The starting design is a 113-residue nanobody modelled against a DUF2778 domain-containing protein from Alteromonadales, or possibly one domain of it. The structures and binding effects described here may be plausible, but all are computed and none is measured.

Target sequence: MKMIFSIEARKLYVQSSTFSGTYPATSGRGECRNNNSKSCQKAEWQGPIPVGNYIIRSSDLSDPGIIGDLARNTRGDWGDWRVRLIPATGTQTYGRKGFFLHGGSKSGSAGCIDIGGGISGSRETNLIKSMIMASGTVQLEVR

Starting nanobody: EVQLVESGGGVVQPGGSLRLSCVASRIKFGIELMAWYRQTPGNQRDWLATILEGGRKLYADSVKGRFTVSRDNAKNTVYLQMNSLRPEDTALYYCRDEDYNYWGQGTLVTVSS

Modelled complex:
């Protein structure tokens, strides 16, 4: 399974042997929102996730709506999950750290990828979560 | 408002089989993305399987080859066929509506001799 995030196109492309899809996604804040210029990529608190290759491991996925939630037939903050994005060898992060892919209503930090721009349908984000968990390891290219 | 009811849990010996059902009611739209999870006391719920309305299926490695998720759209029902059960499969099993993030109440599966 492979993912491609296009910063300027605001799209997350997902491809596997059994699934393919394109989902709205964003990264960055303010003037650097969805701006892949090098100056924005360097901006620690405003910049999008830097261009390059990243590794996703399903073991790093956190879904707080699953942990300890015993309420039935009620909404919690689920659909809100995140997974760490590990820079691959050769990816220039400009010393920036702490990159995540977020699904659900909560936005991450500027360097995170927010599926649906921080506002997403539960189906799309939960499907992406299931695909990550089924794959174990996912390659992500950020452009 | 969606209501999910799991059933089919029980006590079974190792190597045995069970079929769980999850019936969805009070739905104005069809169920498109459904999942099964399980939970042991003191632990988070573990994802097991996801099925789309079209019948495509995803499985966790821990259950792949032993568990089969299926659906009957006419009945708004999702099934989990569990084969070759092991003591570590003992858990409370939940279905979840991944379109709207609703949980069922769970059905208990106990695998012991």
């Amino acid at each position: 399974m492979k993912m491609i995030f296009s910063i300027e196109a605001r799209k997350l492309y997902v491809q596997s042997s059994t699934f393919s899809g394109t989902y709205p996604a964003t990264s960055g804040r303010g003037e650097c929102r969805n701006n892949n210029s090098k100056s924005c990529q360097k901006a620690e608190w405003q910049g999008p996730i830097p261009v390059g290759n990243y590794i996703i491991r399903s073991s790093d996925l956190s879904d707080p709506g699953i942990i300890g939630d015993l309420a039935r037939n009620t909404r919690g903050d689920w659909g809100d999950w995140r997974v760490r994005l590990i820079p691959a060898t050769g990816t220039q992060t400009y010393g920036r750290k702490g990159f995540f892919l977020h699904g659900g209503s909560k936005s991450g930090s500027a360097g995170c990828i927010d599926i649906g721009g921080g506002i997403s349908g539960s189906r799309e984000t939960n499907l992406i979560k299931s695909m990550i968990m089924a794959s174990g390891t996912v390659q992500l290219e950020v452009r | 408002e969606v209501q999910l009811v799991e059933s089919g849990g029980g006590v079974v010996q190792p190597g045995g089989s069970l079929r769980l059902s999850c019936v969805a009611s009070r739905i104005k739209f069809g169920i498109e993305l459904m999942a099964w999870y399980r939970q042991t006391p003191g632990n988070q719920r573990d994802w097991l399987a996801t099925i789309l309305e079209g019948g495509r299926k995803l499985y966790a490695d821990s259950v792949k080859g032993r568990f089969t998720v299926s659906r009957d759209n006419a009945k708004n029902t999702v099934y989990l066929q569990m084969n070759s059960l092991r003591p570590e499969d003992t858990a409370l099993y939940y279905c979840r509506d991944e379109d709207y993030n609703y949980w069922g109440q769970g059905t208990l599966v106990t695998v012991s001799s």

Numbering runs sequentially along each chain, without an antibody scheme. The nanobody lies against a helical stretch of the target from Ser122 to Ala134. Its Glu32 (CDR1) and Asp99 (CDR3) form salt bridges with the target's Arg123, while Leu33 packs beside them and Glu98 and Asn101 hydrogen-bond to the target's Asn126. CDR2 reaches toward the target's Phe19, and the framework meets both the helix and a target loop carrying Ile66. Each variant is made from the template, meaning the best design so far, and compared with it.

What happens with L33A+L58F+N101Y?

Result: Predicted binding is far weaker, and no reliable pose emerges. In the template, Leu33 rests against the target's Arg123, Asn126 and Leu127, Leu58 in CDR2 covers its Phe19, Ser130, Met131 and Ala134, and Asn101 hydrogen-bonds to its Ser122 and Asn126. One side chain shrinks while the others become bulky rings, so the damage cannot be assigned to any single change.

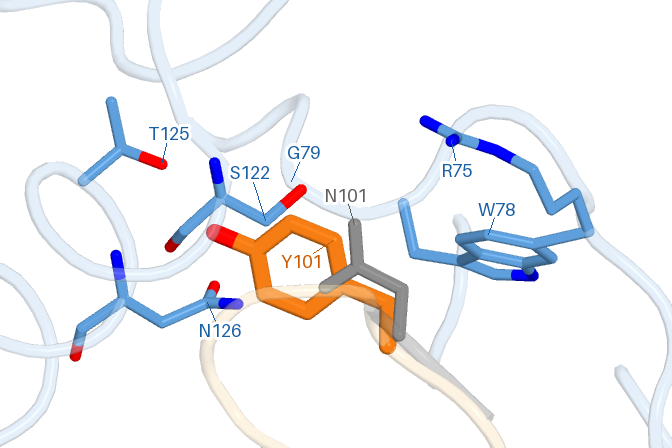
N101Y is overlaid on the template's pose near the target's Ser122 and Asn126, with the old side chain gray, the new one orange and target residues blue. Dashes in these pictures mark polar contacts in a single prediction; the text follows the consensus of the predictions, so the two can differ.

How does L33N fare on its own?

Result: Predicted affinity falls sharply, and the complex cannot be modelled with confidence. Asparagine is close to leucine in size but polar. It probably makes a poor partner for the target's Leu127 and the hydrocarbon stem of Arg123.

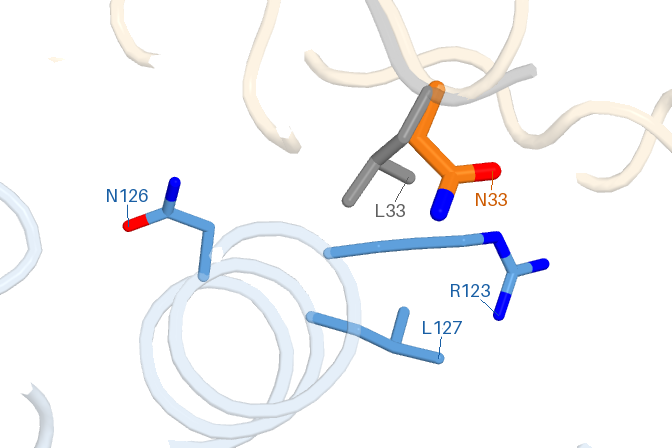
L33N is overlaid on the template's pose beside the target's Arg123, Asn126 and Leu127.

What about L52I+L58I+Y100R?

Result: Predicted binding is weaker, with an uncertain pose. Both CDR2 leucines lean on the target's Phe19 in the template, whereas Tyr100 in CDR3 has no steady contact. Isoleucine branches closer to the backbone and may fit less well, though the added charge could also be responsible.

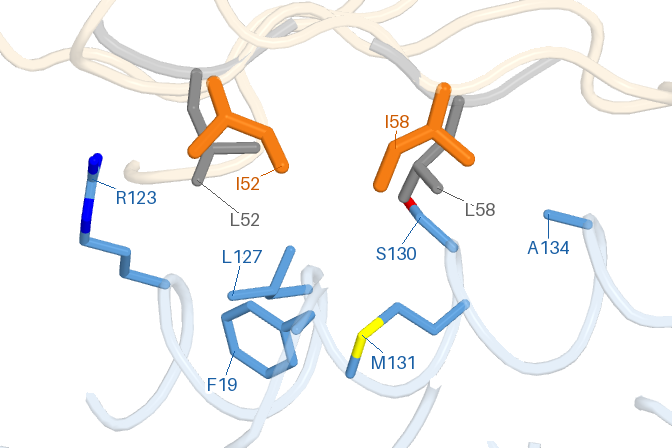
L58I and L52I are shown with the target's Phe19, Leu127, Ser130, Met131 and Ala134.

What does N101V do?

Result: Predicted affinity falls, and the nanobody's placement becomes doubtful. Valine's side chain cannot make the hydrogen bonds that Asn101 offers the target's Ser122 and Asn126, which suggests that this spot prefers a polar partner.

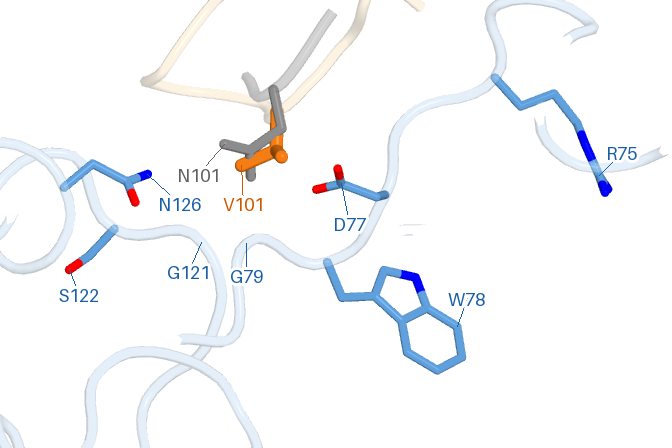
N101V is shown near the target's Gly79, Ser122 and Asn126.

What is the effect of Y102R?

Result: Predicted binding is stronger, and this variant becomes the template. Tyr102 in CDR3 only grazes the target's Thr74 and Arg75, and arginine just brushes Thr74. Next door, the nanobody's Asn101 gains packing against the target's Gly79. A small resettling of CDR3 may therefore matter more than anything the arginine touches.

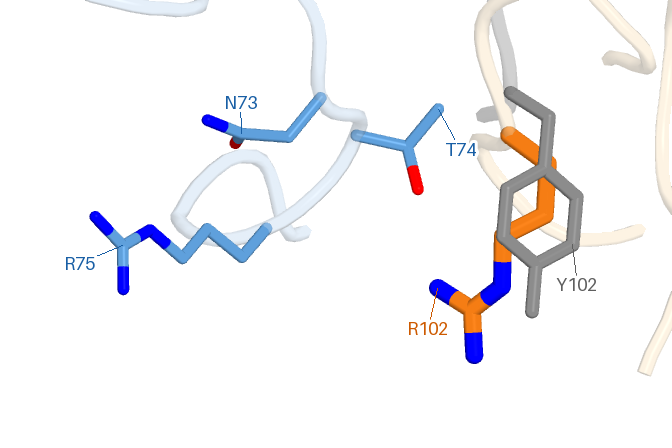
Y102R is shown with the target's Asn73, Thr74 and Arg75.

How does L33I compare?

Result: Predicted affinity is essentially unchanged, so Leu33 stays. Isoleucine still meets the target's Arg123 and Leu127 but loses Asn126, while the framework's Gln44 picks up the target's Ile67. Set beside L33N, this suggests that a hydrophobic side chain of this size matters more than its exact branching.

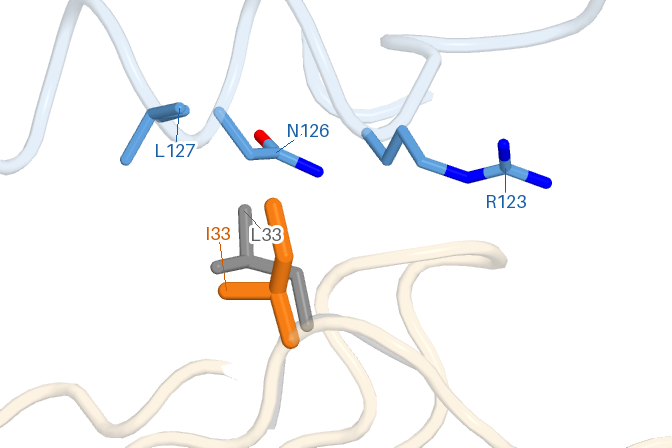
L33I is shown against the target's Arg123, Asn126 and Leu127.

What follows from Y59R?

Result: Predicted affinity rises, and Arg59 is carried forward. This CDR2 position scarcely reaches the target's Ala134 as either tyrosine or arginine, so the contacts do not explain the gain.

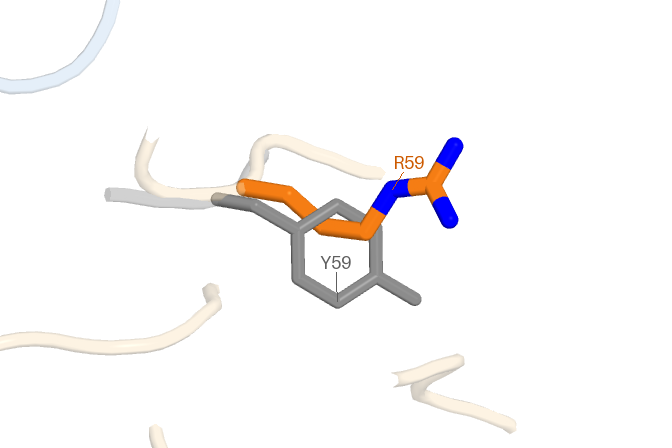
Y59R is shown with no target residue close enough to draw.

What happens with L33V+L58P+R96G?

Result: The variant has far weaker predicted binding and no dependable pose. Valine shortens the side chain facing the target's Leu127, and proline constrains the backbone where Leu58 covers the helix. Glycine removes Arg96 of CDR3, which in this template forms a salt bridge with the target's Asp77, despite lying near the like-charged Lys129. Any of these could contribute.

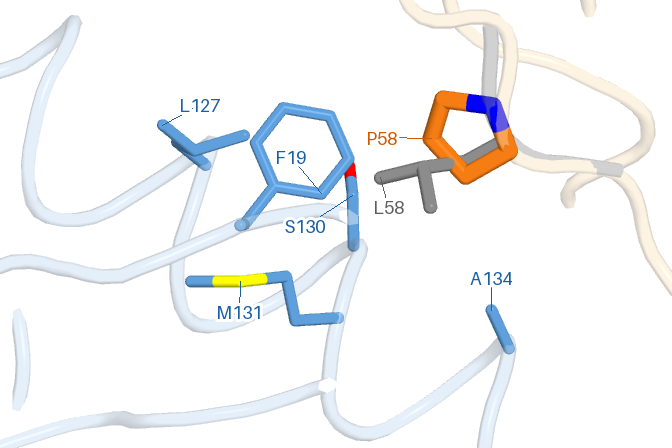
L58P is overlaid on the template's pose near the target's Phe19, Ser130, Met131 and Ala134.

What does L58F do alone?

Result: Predicted binding is weaker. The ring keeps the target's Met131 and Ala134 and reaches Leu127, but gives up Phe19 and Ser130. The nanobody's Leu52 also loses Phe19. With these CDR2 neighbours, the new packing apparently fails to repay what is lost.

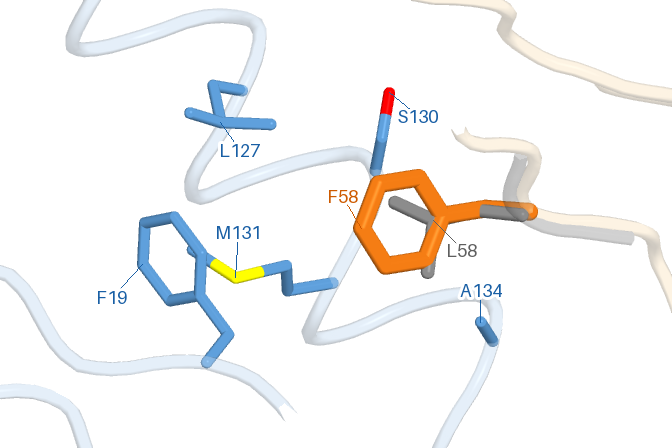
L58F is shown among the target's Phe19, Leu127, Ser130, Met131 and Ala134.

How about L33D?

Result: Predicted affinity drops steeply, leaving no trustworthy pose. Aspartate might seem a natural match for the target's Arg123, but Leu33 also lies against Leu127. As with asparagine, the likely cost is losing hydrophobic packing and burying a group that prefers water.

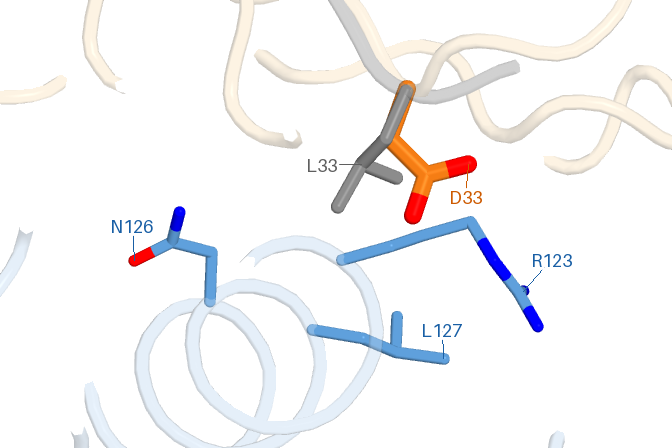
L33D is overlaid on the template's pose beside the target's Arg123, Asn126 and Leu127.

What is the effect of E98Q?

Result: Predicted binding is much weaker, and the pose is unresolved. Glu98 packs against the target's Asn126 and hydrogen-bonds to it through both backbone and side chain. Glutamine has nearly the same shape, but it is neutral and replaces an accepting oxygen with a donor group. The negative charge may matter near the target's Lys129, although the template shows no salt bridge between them.

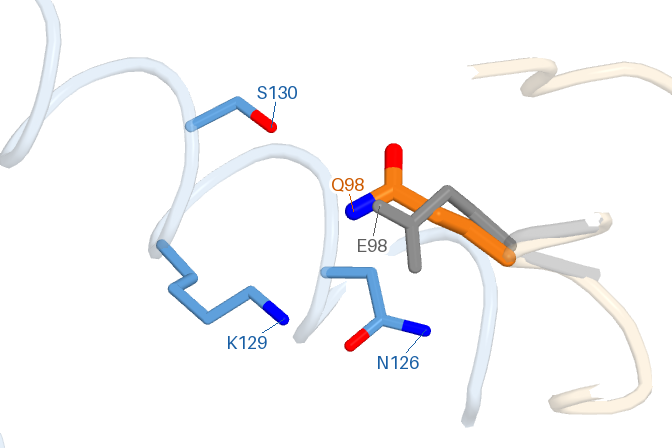
E98Q is overlaid on the template's pose near the target's Asn126, Lys129 and Ser130.

What comes of E53S+R56L+L58F?

Result: Predicted affinity rises, and all three CDR2 mutations enter the template. Position 53 has no steady contact before or after. Leu56 gives up arginine's hydrogen bond to the backbone of the target's Thr18 but stays against Phe19, and Phe58 again meets Leu127, Met131 and Ala134. Elsewhere, the nanobody's Glu32 loses its salt bridge with Arg123, its Gln44 leaves Ile66, and its Leu52 leaves Phe19.

L58F alone lowered predicted affinity on the same template, so E53S, R56L or both make the difference. Leucine may suit the aromatic face of Phe19 better than arginine does, but the contacts do not settle this.

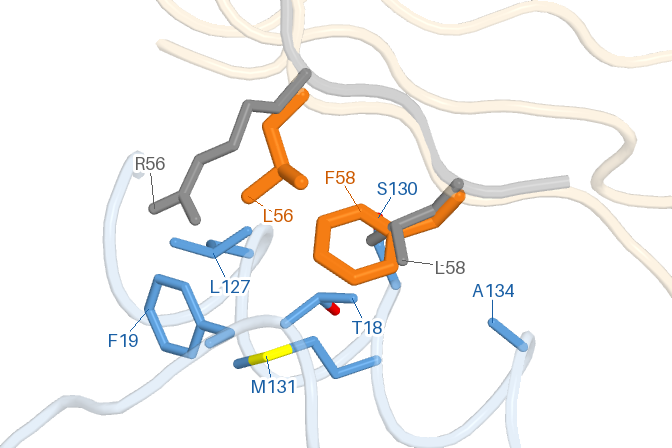
L58F and R56L are shown with the target's Thr18, Phe19, Leu127, Met131 and Ala134.

How does F29S+R59Y+Y100E fare?

Result: Predicted binding is stronger, making this the new template. Neither position 29 in CDR1 nor position 100 in CDR3 holds a steady contact before or after, and the restored Tyr59 only skims the target's Ala134. The nanobody's Gln44 regains the target's Ile66, but that hardly explains the outcome. Since the mutations come together, this does not show that undoing Y59R helps by itself.

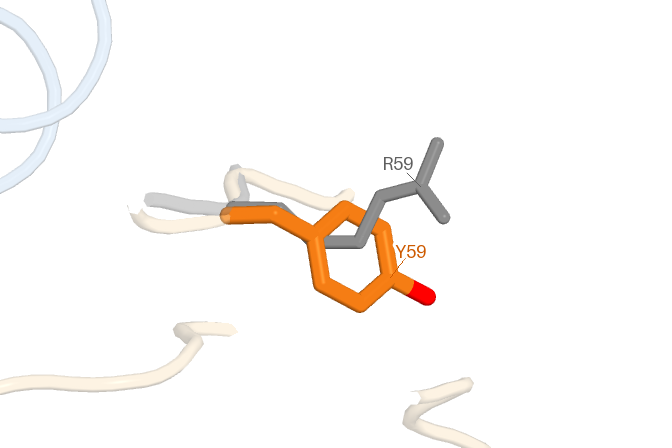
R59Y is shown with no target residue near enough to appear.

What about T50V+L56I+R96K?

Result: Predicted affinity holds about level, and the template is kept. In CDR2, Val50 still packs against the target's Ser130 without threonine's hydrogen bond, and Ile56 only grazes Thr18 and Phe19. Lys96 preserves the salt bridge to the target's Asp77 and remains near Lys129. These similar side chains seem tolerated together, though gains and losses could be cancelling.

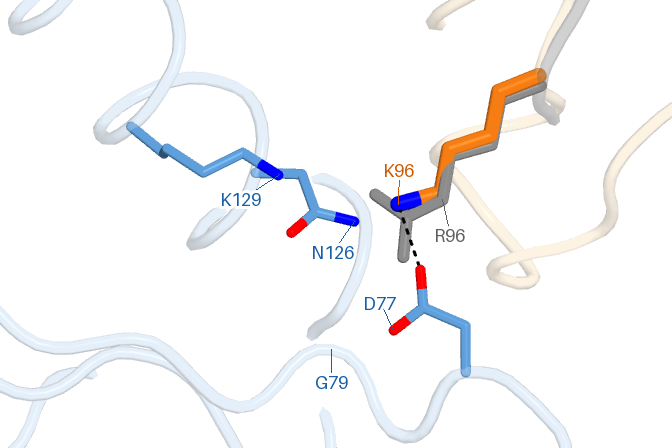
R96K is shown with the target's Asp77, Gly79, Asn126 and Lys129.

What happens with L33H+L56H+E98L?

Result: Predicted binding is far weaker, with no convincing model of the complex. Polar rings replace the leucines facing the target's Leu127 and Phe19, while a hydrophobic side chain replaces the acid beside Asn126. The outcome fits the earlier single mutations at 33 and 98, but cannot separate the effects.

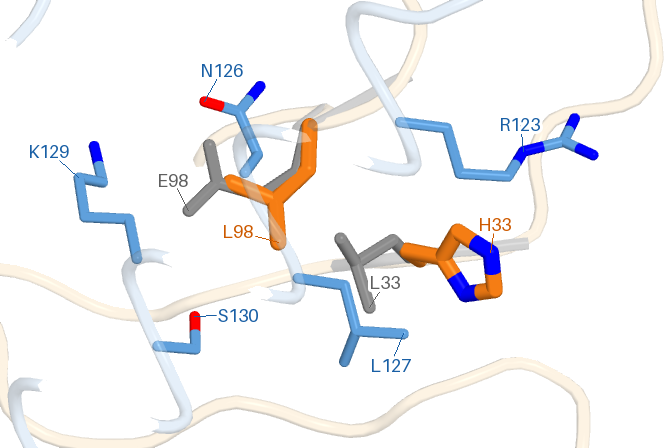
E98L and L33H are overlaid on the template's pose near the target's Arg123, Asn126, Leu127 and Lys129.

What does L33I+T50G+E98G do?

Result: Predicted affinity falls a long way, and the pose is unreliable. L33I was neutral on an earlier template, so suspicion rests mainly on the glycines. They remove the side chains that meet the target's Ser130 and Asn126, and may also loosen the nanobody's backbone.

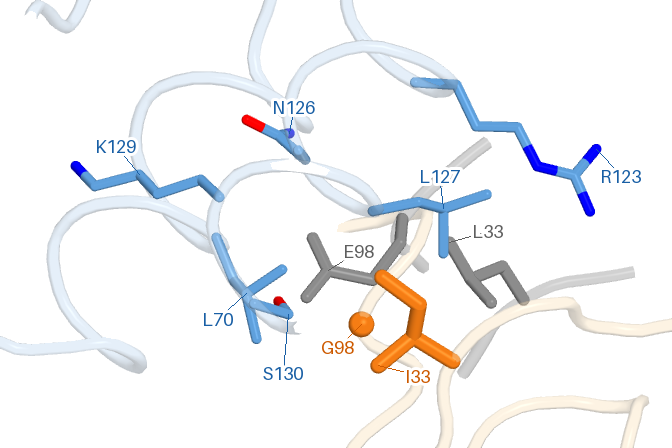
L33I and E98G are shown with the target's Arg123, Asn126, Leu127 and Lys129.

How does D99F compare?

Result: This variant is predicted to bind much more weakly, without a well-defined pose. Asp99 packs against the target's Arg123 and forms a salt bridge with it, which Glu32 no longer does. An aromatic ring can stack on arginine, but here it seems no substitute for a compact negative charge.

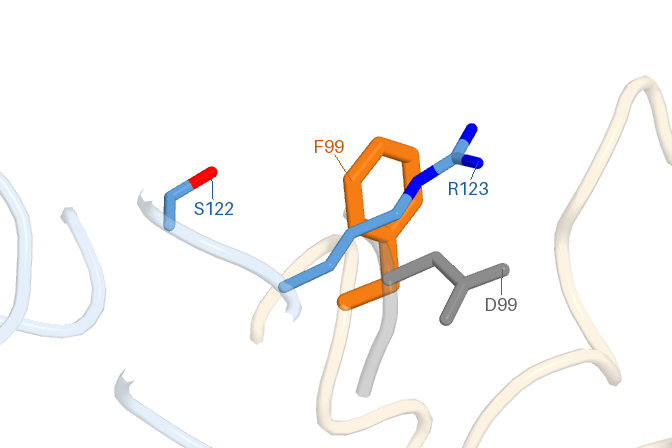
D99F is shown beside the target's Ser122 and Arg123.

What is the effect of L33W+Y59M+R96I?

Result: Predicted affinity is far lower, and no confident placement is found. Tryptophan may be too large for Leu33's place against the target's helix, and isoleucine cannot keep Arg96's salt bridge with the target's Asp77. Tyr59 has little contact to lose, but none of these mutations is isolated.

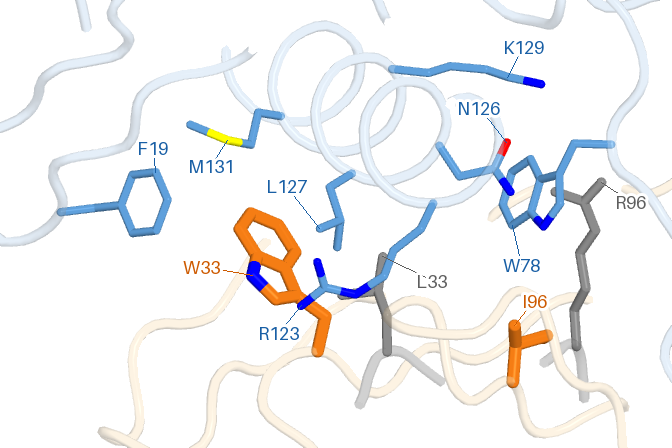
L33W and R96I are shown with the target's Trp78, Arg123, Asn126, Leu127 and Lys129.

The best design overall is the template established by F29S+R59Y+Y100E. It differs from the start by F29S+E53S+R56L+L58F+Y100E+Y102R, has a confidently modelled interface, and is predicted to bind far more strongly.

Final nanobody: EVQLVESGGGVVQPGGSLRLSCVASRIKSGIELMAWYRQTPGNQRDWLATILSGGLKFYADSVKGRFTVSRDNAKNTVYLQMNSLRPEDTALYYCRDEDENRWGQGTLVTVSS

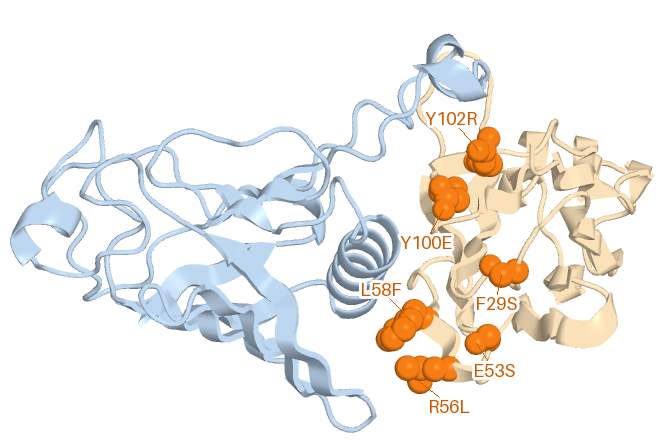
The final complex is shown with the target pale blue, the nanobody pale orange and the side chains that differ from the start as orange spheres.

The predictions favor a binder that combines hydrophobic packing with well-placed polar groups along the target's helix. Position 33 does best with leucine or isoleucine against the target's Arg123 and Leu127. In CDR3, the favored residues are Glu98 and Asn101 at the target's Asn126, Asp99 opposite its Arg123, and arginine or perhaps lysine at 96 opposite its Asp77.

In CDR2, the favored arrangement puts Leu56 on the target's Phe19, Leu52 on its Leu127, and Phe58 across its Leu127, Met131 and Ala134, with Phe58 coming out ahead only alongside E53S and R56L. The framework contributes too, though these positions were never varied: Tyr37 hydrogen-bonds to the target's Lys129, Trp47 lies on the helix, and Gln44, Arg45 and Trp103 gather around its Ile66.

The predictions argue against small polar or acidic residues at 33, removing the acids at 98 or 99, and trading Asn101 for a nonpolar side chain. They favor keeping those anchors and exploring the edges, where mutations with little direct contact, such as Y102R, can raise predicted affinity.